User: How does a binder hold a site where positively charged arginines and lysines sit among aromatic rings, largely on loops? My target is the signal recognition particle 19 kDa protein from Thermoprotei, and I have a 77-residue minibinder.

Target: MGGSKRVVVVWPQYLDLTLPRRLGRKLPKNYSVAKPTLDELVSACKELKLECVAERDAKYCRTWYLGGSGRIIIHVSDDVRKLDLLKALSNKIRELRAMSSRSLPRSER

Starting binder: GVRVRIFREGNNIAIEIRKRGKRISLNARREERGGRTVYLVSPPQIYPEDEDPPPYKPPKSRISEREFLERIRRLLQ

Backbone model:
């Protein structure tokens, strides 16, 4: 009865603050992250409790000559807006990066 | 109408065509073979305008410049 489900494709280029919108970025730069990797997208997806499948050798058509970034395919309910999903993924990657950088030596405790 | 966007770096070319609610992606690489210009061309991919682009597909044919331009012209019709 509730929400139905759909599949959303996410290319890493969508979140990449180092790319202009012409080359695929879909978020404003202040919501984006530098050079997100496919592994980071997978980790973000797991942390958000989303079902996703990675296609590791996929190449984005506009920049195919730069090599394969991969892409991720995410299952979400129909009430999830794609832009909100992209922001959530980007924010999660930022959180995961910040957690890795905040590890302190044990001697400081 | 019809909108064409070209993404190029050196001999590497990506073309996007938008028309009538569809998007077409075509990829090519320009080569010189025996003093003639040829294009190594991927199959065109046609998908709904509101869908994310499919992954690049490897080229299947090497064609003359004349044939390449004719294929683009047909896609614009």

Advisor: It has to cover the rings while accommodating the charges. Every structure and binding outcome here is a model's prediction, computed rather than measured. Each trial edits the binder and is compared with the baseline, the best design so far.

User: My loop residue P54 only grazes target W11, C61 and R71. Would ordering P54->M give me a better binder?

Advisor: No, an equivalent one is predicted, so the baseline stays. Methionine just brushes target W11 and C61, probably too lightly to matter.

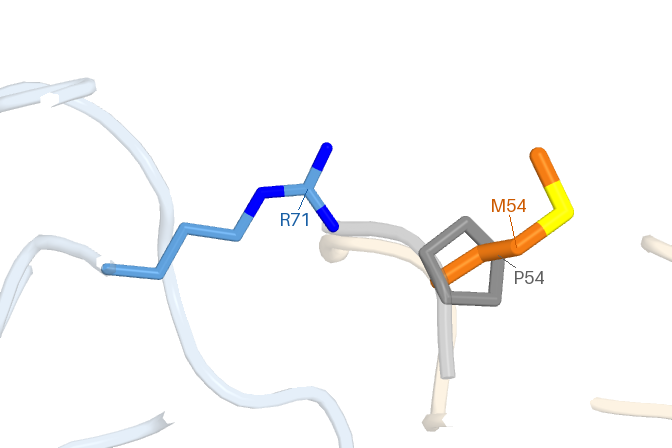
P54->M beside target R71, with the old side chain gray, the new one orange and target residues blue. Dashes in these pictures mark polar contacts in a single prediction; the text follows the consensus of the predictions, so the two can differ.

User: F7, on my first strand, rests against target R22 and R62. Would you expect F7->H to loosen the hold?

Advisor: Yes, the predicted hold loosens greatly, and no reliable pose emerges. The arginines may prefer phenylalanine's larger, less polar ring.

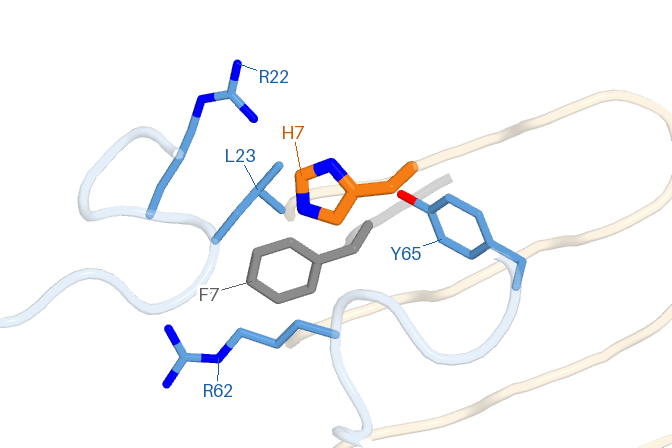
F7->H with target R22, L23, R62 and Y65.

User: N12, on my second strand, contacts target W64 and Y65, while A28, on my third, skims W64. How would N12->G with A28->T change the interaction?

Advisor: It is predicted to weaken sharply, leaving the binder's placement uncertain. Glycine removes a contacting side chain and may destabilize the strand, but either edit could be responsible.

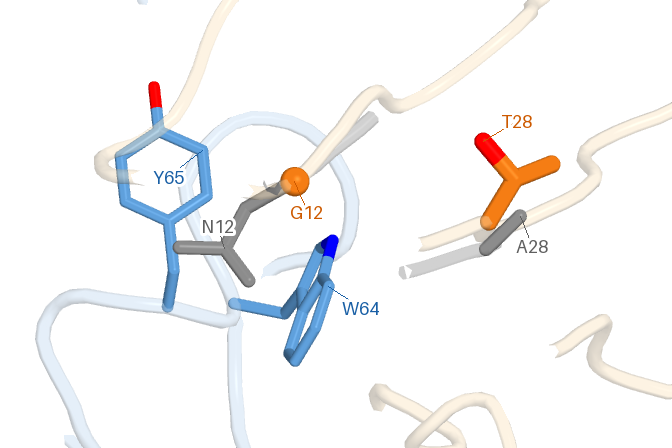
N12->G and A28->T laid onto the earlier design's pose, with target W64 and Y65.

User: My second-strand E16 forms a salt bridge with target R62. Does E16->D undermine what the baseline does well?

Advisor: Yes, it undermines predicted binding, with no dependable pose. Aspartate keeps the charge but is one carbon shorter, so reach may matter.

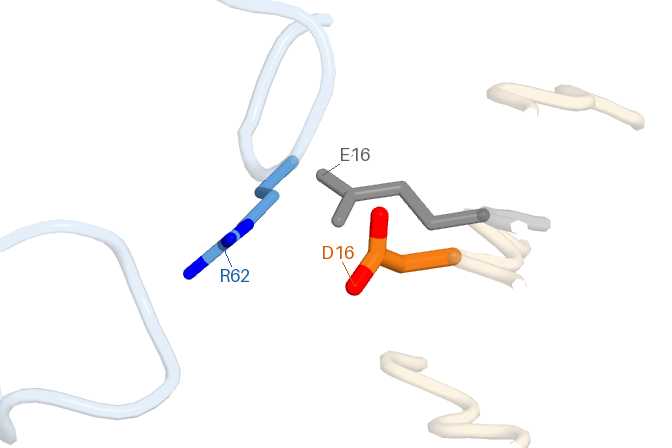
E16->D with target R62.

User: My N12 touches target W64 and Y65. My loop residue Y56 lies against target K59 and W64, with a backbone-to-backbone hydrogen bond to K59. Is N12->T with Y56->M an improvement?

Advisor: No, it is a predicted step backward. M56 keeps those contacts and binder P53 gains target C61, but T12 loses target W64, and binder I6 loses its backbone hydrogen bond to target R22. Those losses may explain it, though neither edit is isolated.

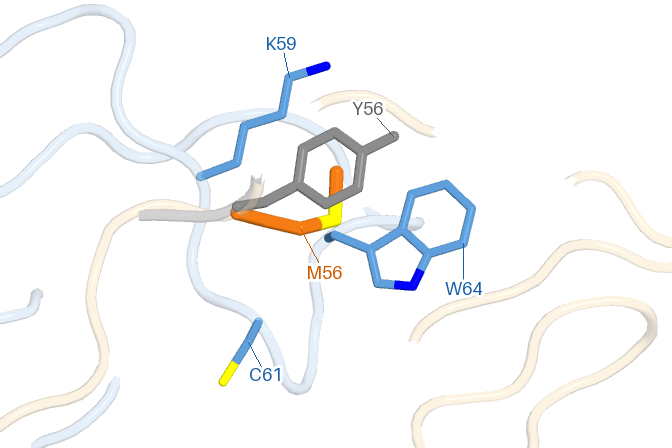
Y56->M with target K59, C61 and W64.

User: N27, on my third strand, sits against target W64. Could N27->L cost some grip?

Advisor: Yes, the modelled grip loosens severely, and the pose is unresolved. Leucine might seem suited to tryptophan, but this spot may need asparagine's smaller, polar amide.

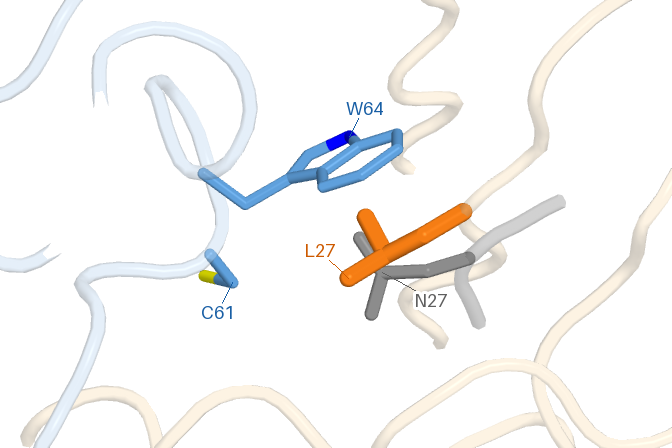
N27->L with target C61 and W64.

User: Back to my Y56, against target K59 and W64. Would ordering Y56->I give me a better binder?

Advisor: Yes, a better one is predicted, and it becomes the baseline. I56 keeps both contacts and the backbone bond, and both it and binder P53 now meet target C61. The compact, branched side chain probably lets the loop fit more closely.

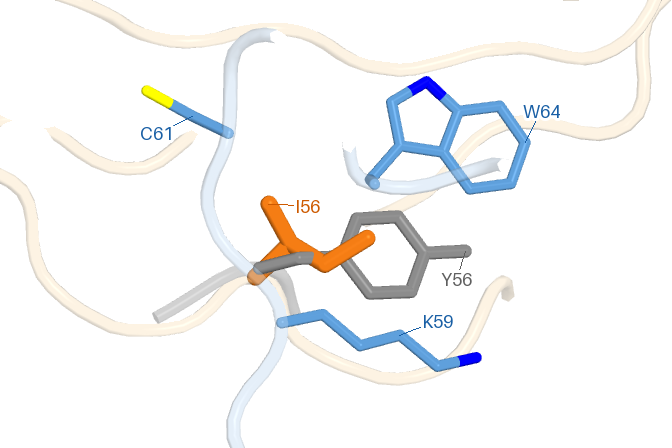
Y56->I with target K59, C61 and W64.

User: My first-strand E9 leans on target Y65. Would you expect E9->K to loosen the hold?

Advisor: Yes, the computed hold loosens. Lysine still touches target Y65, so contacts don't explain it; added positive charge may be unwelcome at such a basic site.

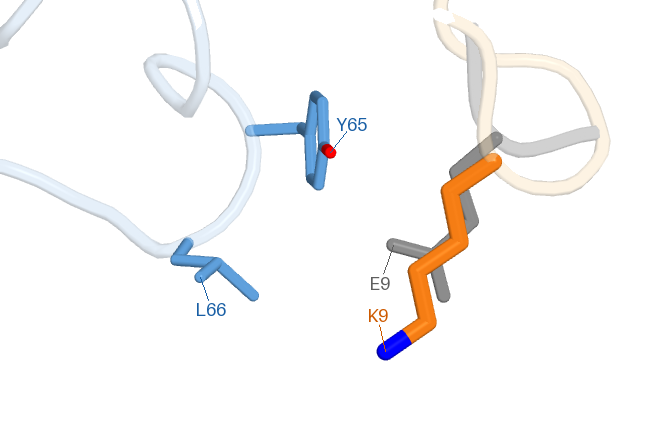
E9->K with target Y65 and L66.

User: In this baseline, my F7 touches target R22, L23 and R62. How would F7->M change the interaction?

Advisor: The prediction is a weaker interaction. M7 keeps target L23 and R62 but loses R22, and binder I6 loses its bond to that arginine. Although binder R5 picks up contact there, a flexible chain seems a poor substitute for the flat ring.

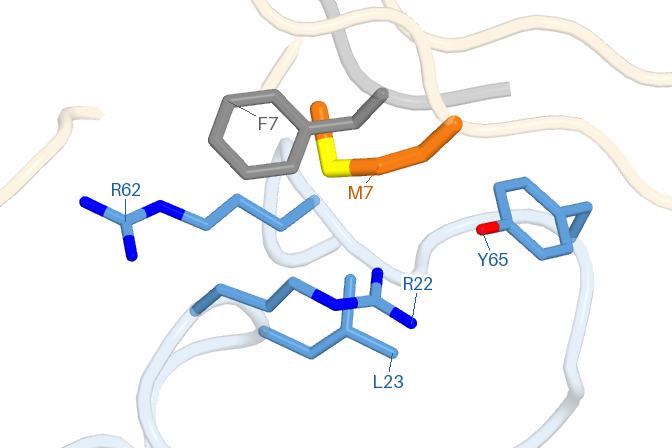
F7->M with target R22, L23, R62 and Y65.

User: Does E9->P, at my contact with target Y65, undermine the baseline?

Advisor: Yes, predicted binding suffers badly. Proline still meets target Y65, but binder I6 loses its bond to target R22, and binder F7 leaves target R62. Lacking a backbone NH, proline may distort the strand.

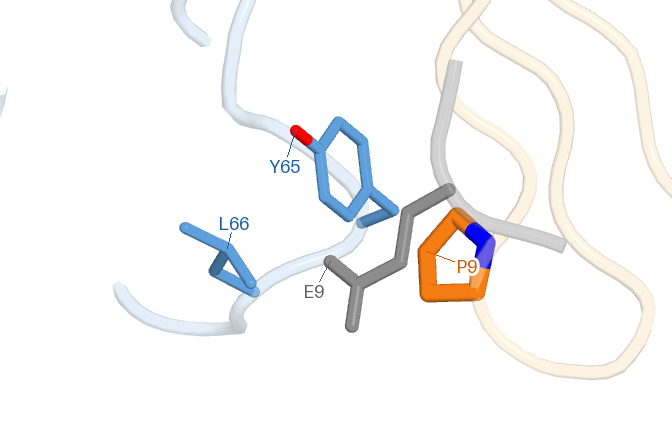
E9->P with target Y65 and L66.

User: My E16 pairs with target R62. Is E16->S an improvement?

Advisor: No, it is a modelled step backward. Serine hardly reaches target R62, and the salt bridge disappears. Together with the aspartate trial, this suggests that both charge and length count.

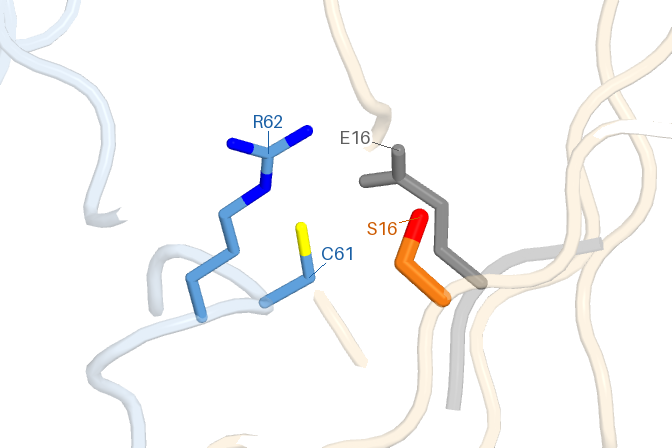
E16->S with target C61 and R62.

User: In my loop, P54 now grazes target W11, K59 and R71, while P59 has no consistent partner. Could P54->M with P59->L cost some grip?

Advisor: No, the predicted grip tightens, and both edits join the baseline. M54 remains peripheral, while L59 settles against target W64. That hydrophobic contact is a plausible cause, since P54->M was neutral earlier, but P59->L is not tested alone.

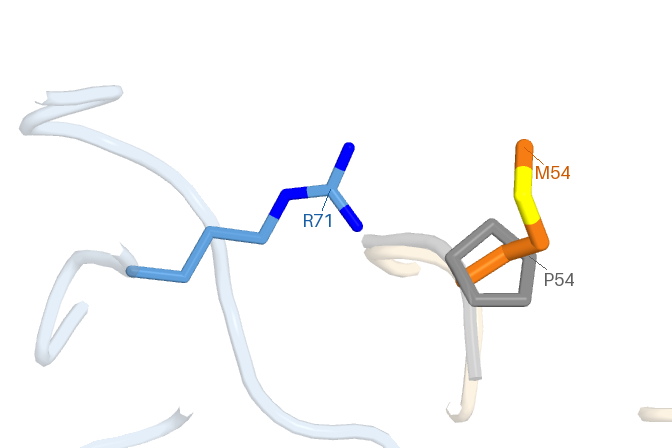
P54->M with target R71.

User: My loop residue P55 nestles against target W11, A58 and R71. Would ordering P55->V give me a better binder?

Advisor: No, a far worse one is expected, with no trustworthy pose. Proline probably both shapes the loop and fits its ring against the tryptophan.

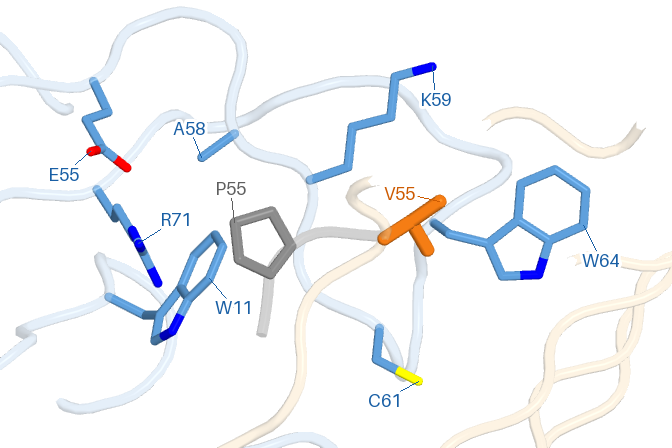
P55->V with target W11, E55, A58, K59, C61, W64 and R71.

User: My A28 only skims target W64. Would you expect A28->N to loosen the hold?

Advisor: Yes, the predicted hold loosens greatly. N28 is similarly marginal, but neighbouring binder N27 loses the hydrogen bond it makes in the baseline to target C61's backbone. The larger residue may shift the strand.

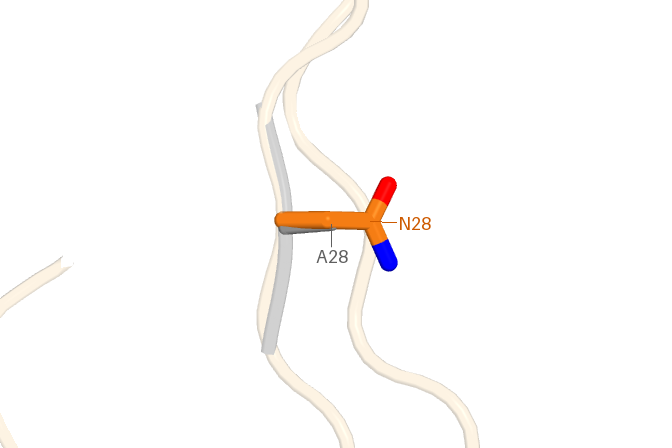
A28->N, with no target residue close enough to be drawn.

User: My E9 still touches target Y65. How would E9->P change the interaction on this newer baseline?

Advisor: It is again predicted to weaken, though less drastically. Contacts are unchanged and offer no explanation, but strand strain remains plausible.

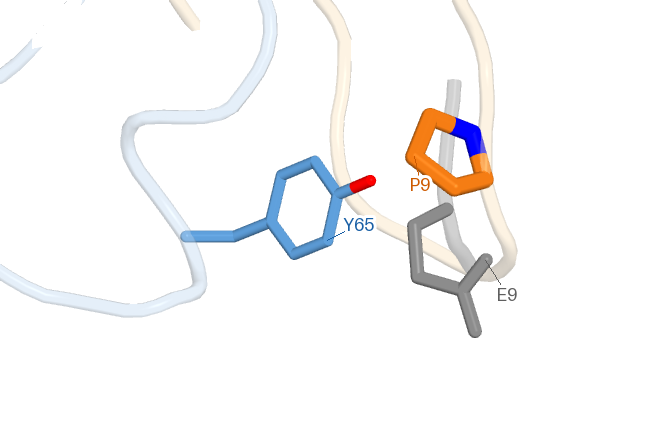
E9->P with target Y65.

User: My F7 covers target R22, L23 and R62. Does F7->N undermine the baseline?

Advisor: Yes, computed binding falls steeply. Asparagine keeps only target L23, and the hydrogen bonds from binder I6 to target R22 and binder N27 to target C61 vanish. A small amide probably cannot span both arginines.

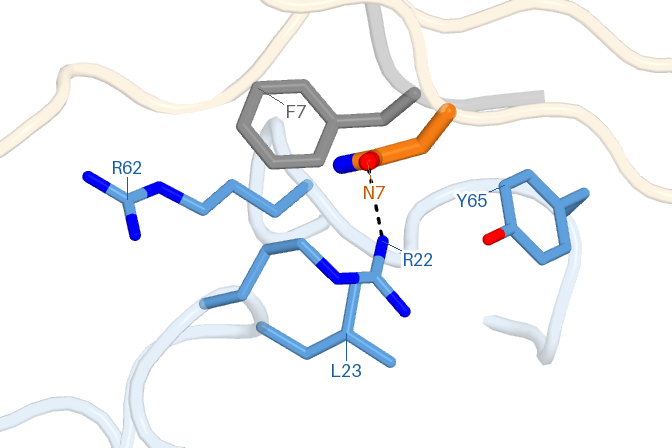
F7->N with target R22, L23, R62 and Y65.

User: My loop residue D52 contacts target V9, touches and hydrogen-bonds to target Y14, and forms a salt bridge with target K82. My I56 meets target K59, C61 and W64. Is D52->F with I56->V an improvement?

Advisor: No, it is a large predicted step backward. V56 keeps its partners, while F52 lies against target V8 and V9 with neither polar interaction. That loss is the likelier cause, though the edits aren't separated.

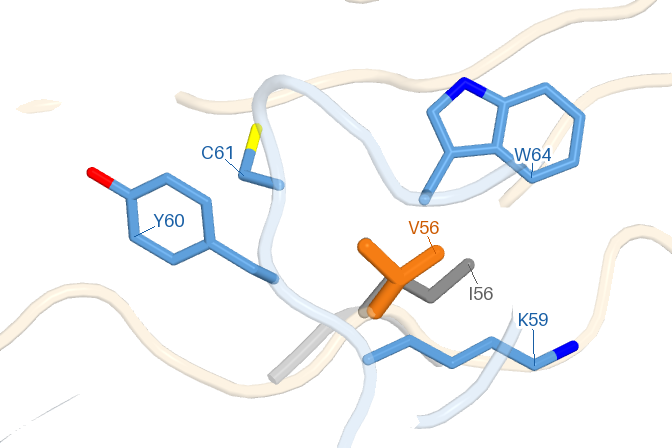
I56->V with target K59, Y60, C61 and W64.

User: Could E9->H, where my strand meets target Y65, cost some grip?

Advisor: No, the modelled grip tightens, and this becomes the baseline. H9 touches the same target Y65, so contacts alone don't explain the gain. Its ring may suit the tyrosine while avoiding lysine's full charge and proline's backbone constraint.

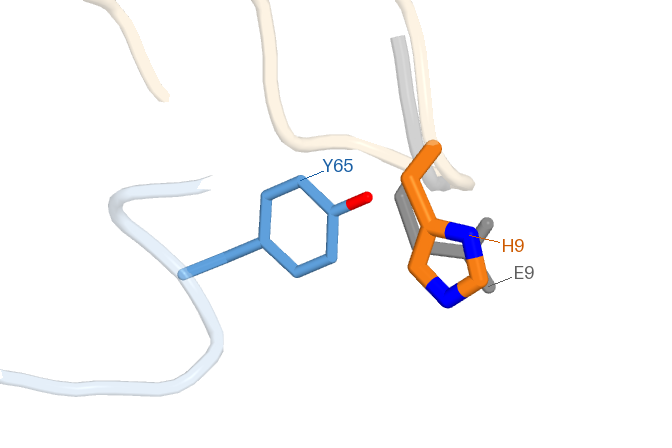
E9->H with target Y65.

User: Which design comes out best, and what does this target want?

Advisor: The best carries E9->H, P54->M, Y56->I and P59->L. It is predicted to bind far better than the start, with a confidently modelled interface.

Final binder: GVRVRIFRHGNNIAIEIRKRGKRISLNARREERGGRTVYLVSPPQIYPEDEDPMPIKPLKSRISEREFLERIRRLLQ

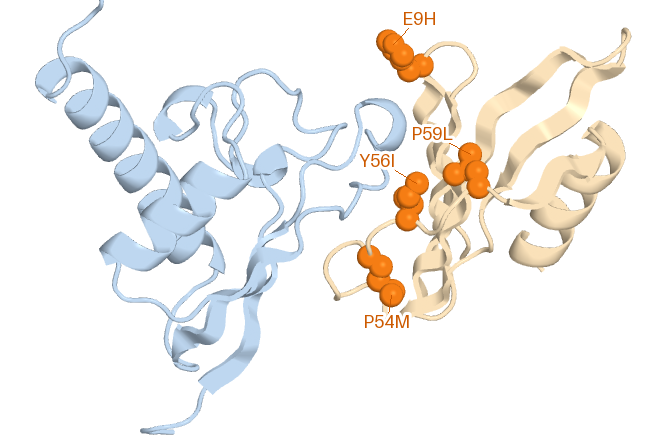
The final complex, with the target pale blue, the binder pale orange and side chains that differ from the start as orange spheres.

On the binder's strands, the predictions favor a nonpolar aromatic ring at 7 against target R22 and R62, glutamate's reach and charge at 16 for target R62, and histidine at 9 beside target Y65. They favor keeping asparagine at 27 for target C61 and W64, a small alanine at 28 and, less certainly, asparagine at 12. Backbone hydrogen bonds from binder I6 and I13 to target R22 and W64 complete this face.

In the binder's loop, they favor proline at 55 against target W11 and isoleucine at 56 against target K59, C61 and W64. Paired edits also suggest aspartate at 52 for target Y14 and K82, and leucine at 59 for target W64.

They disfavor proline or lysine at binder position 9, polar or flexible replacements at 7, shorter side chains at 16, leucine at 27, asparagine at 28 and valine at 55.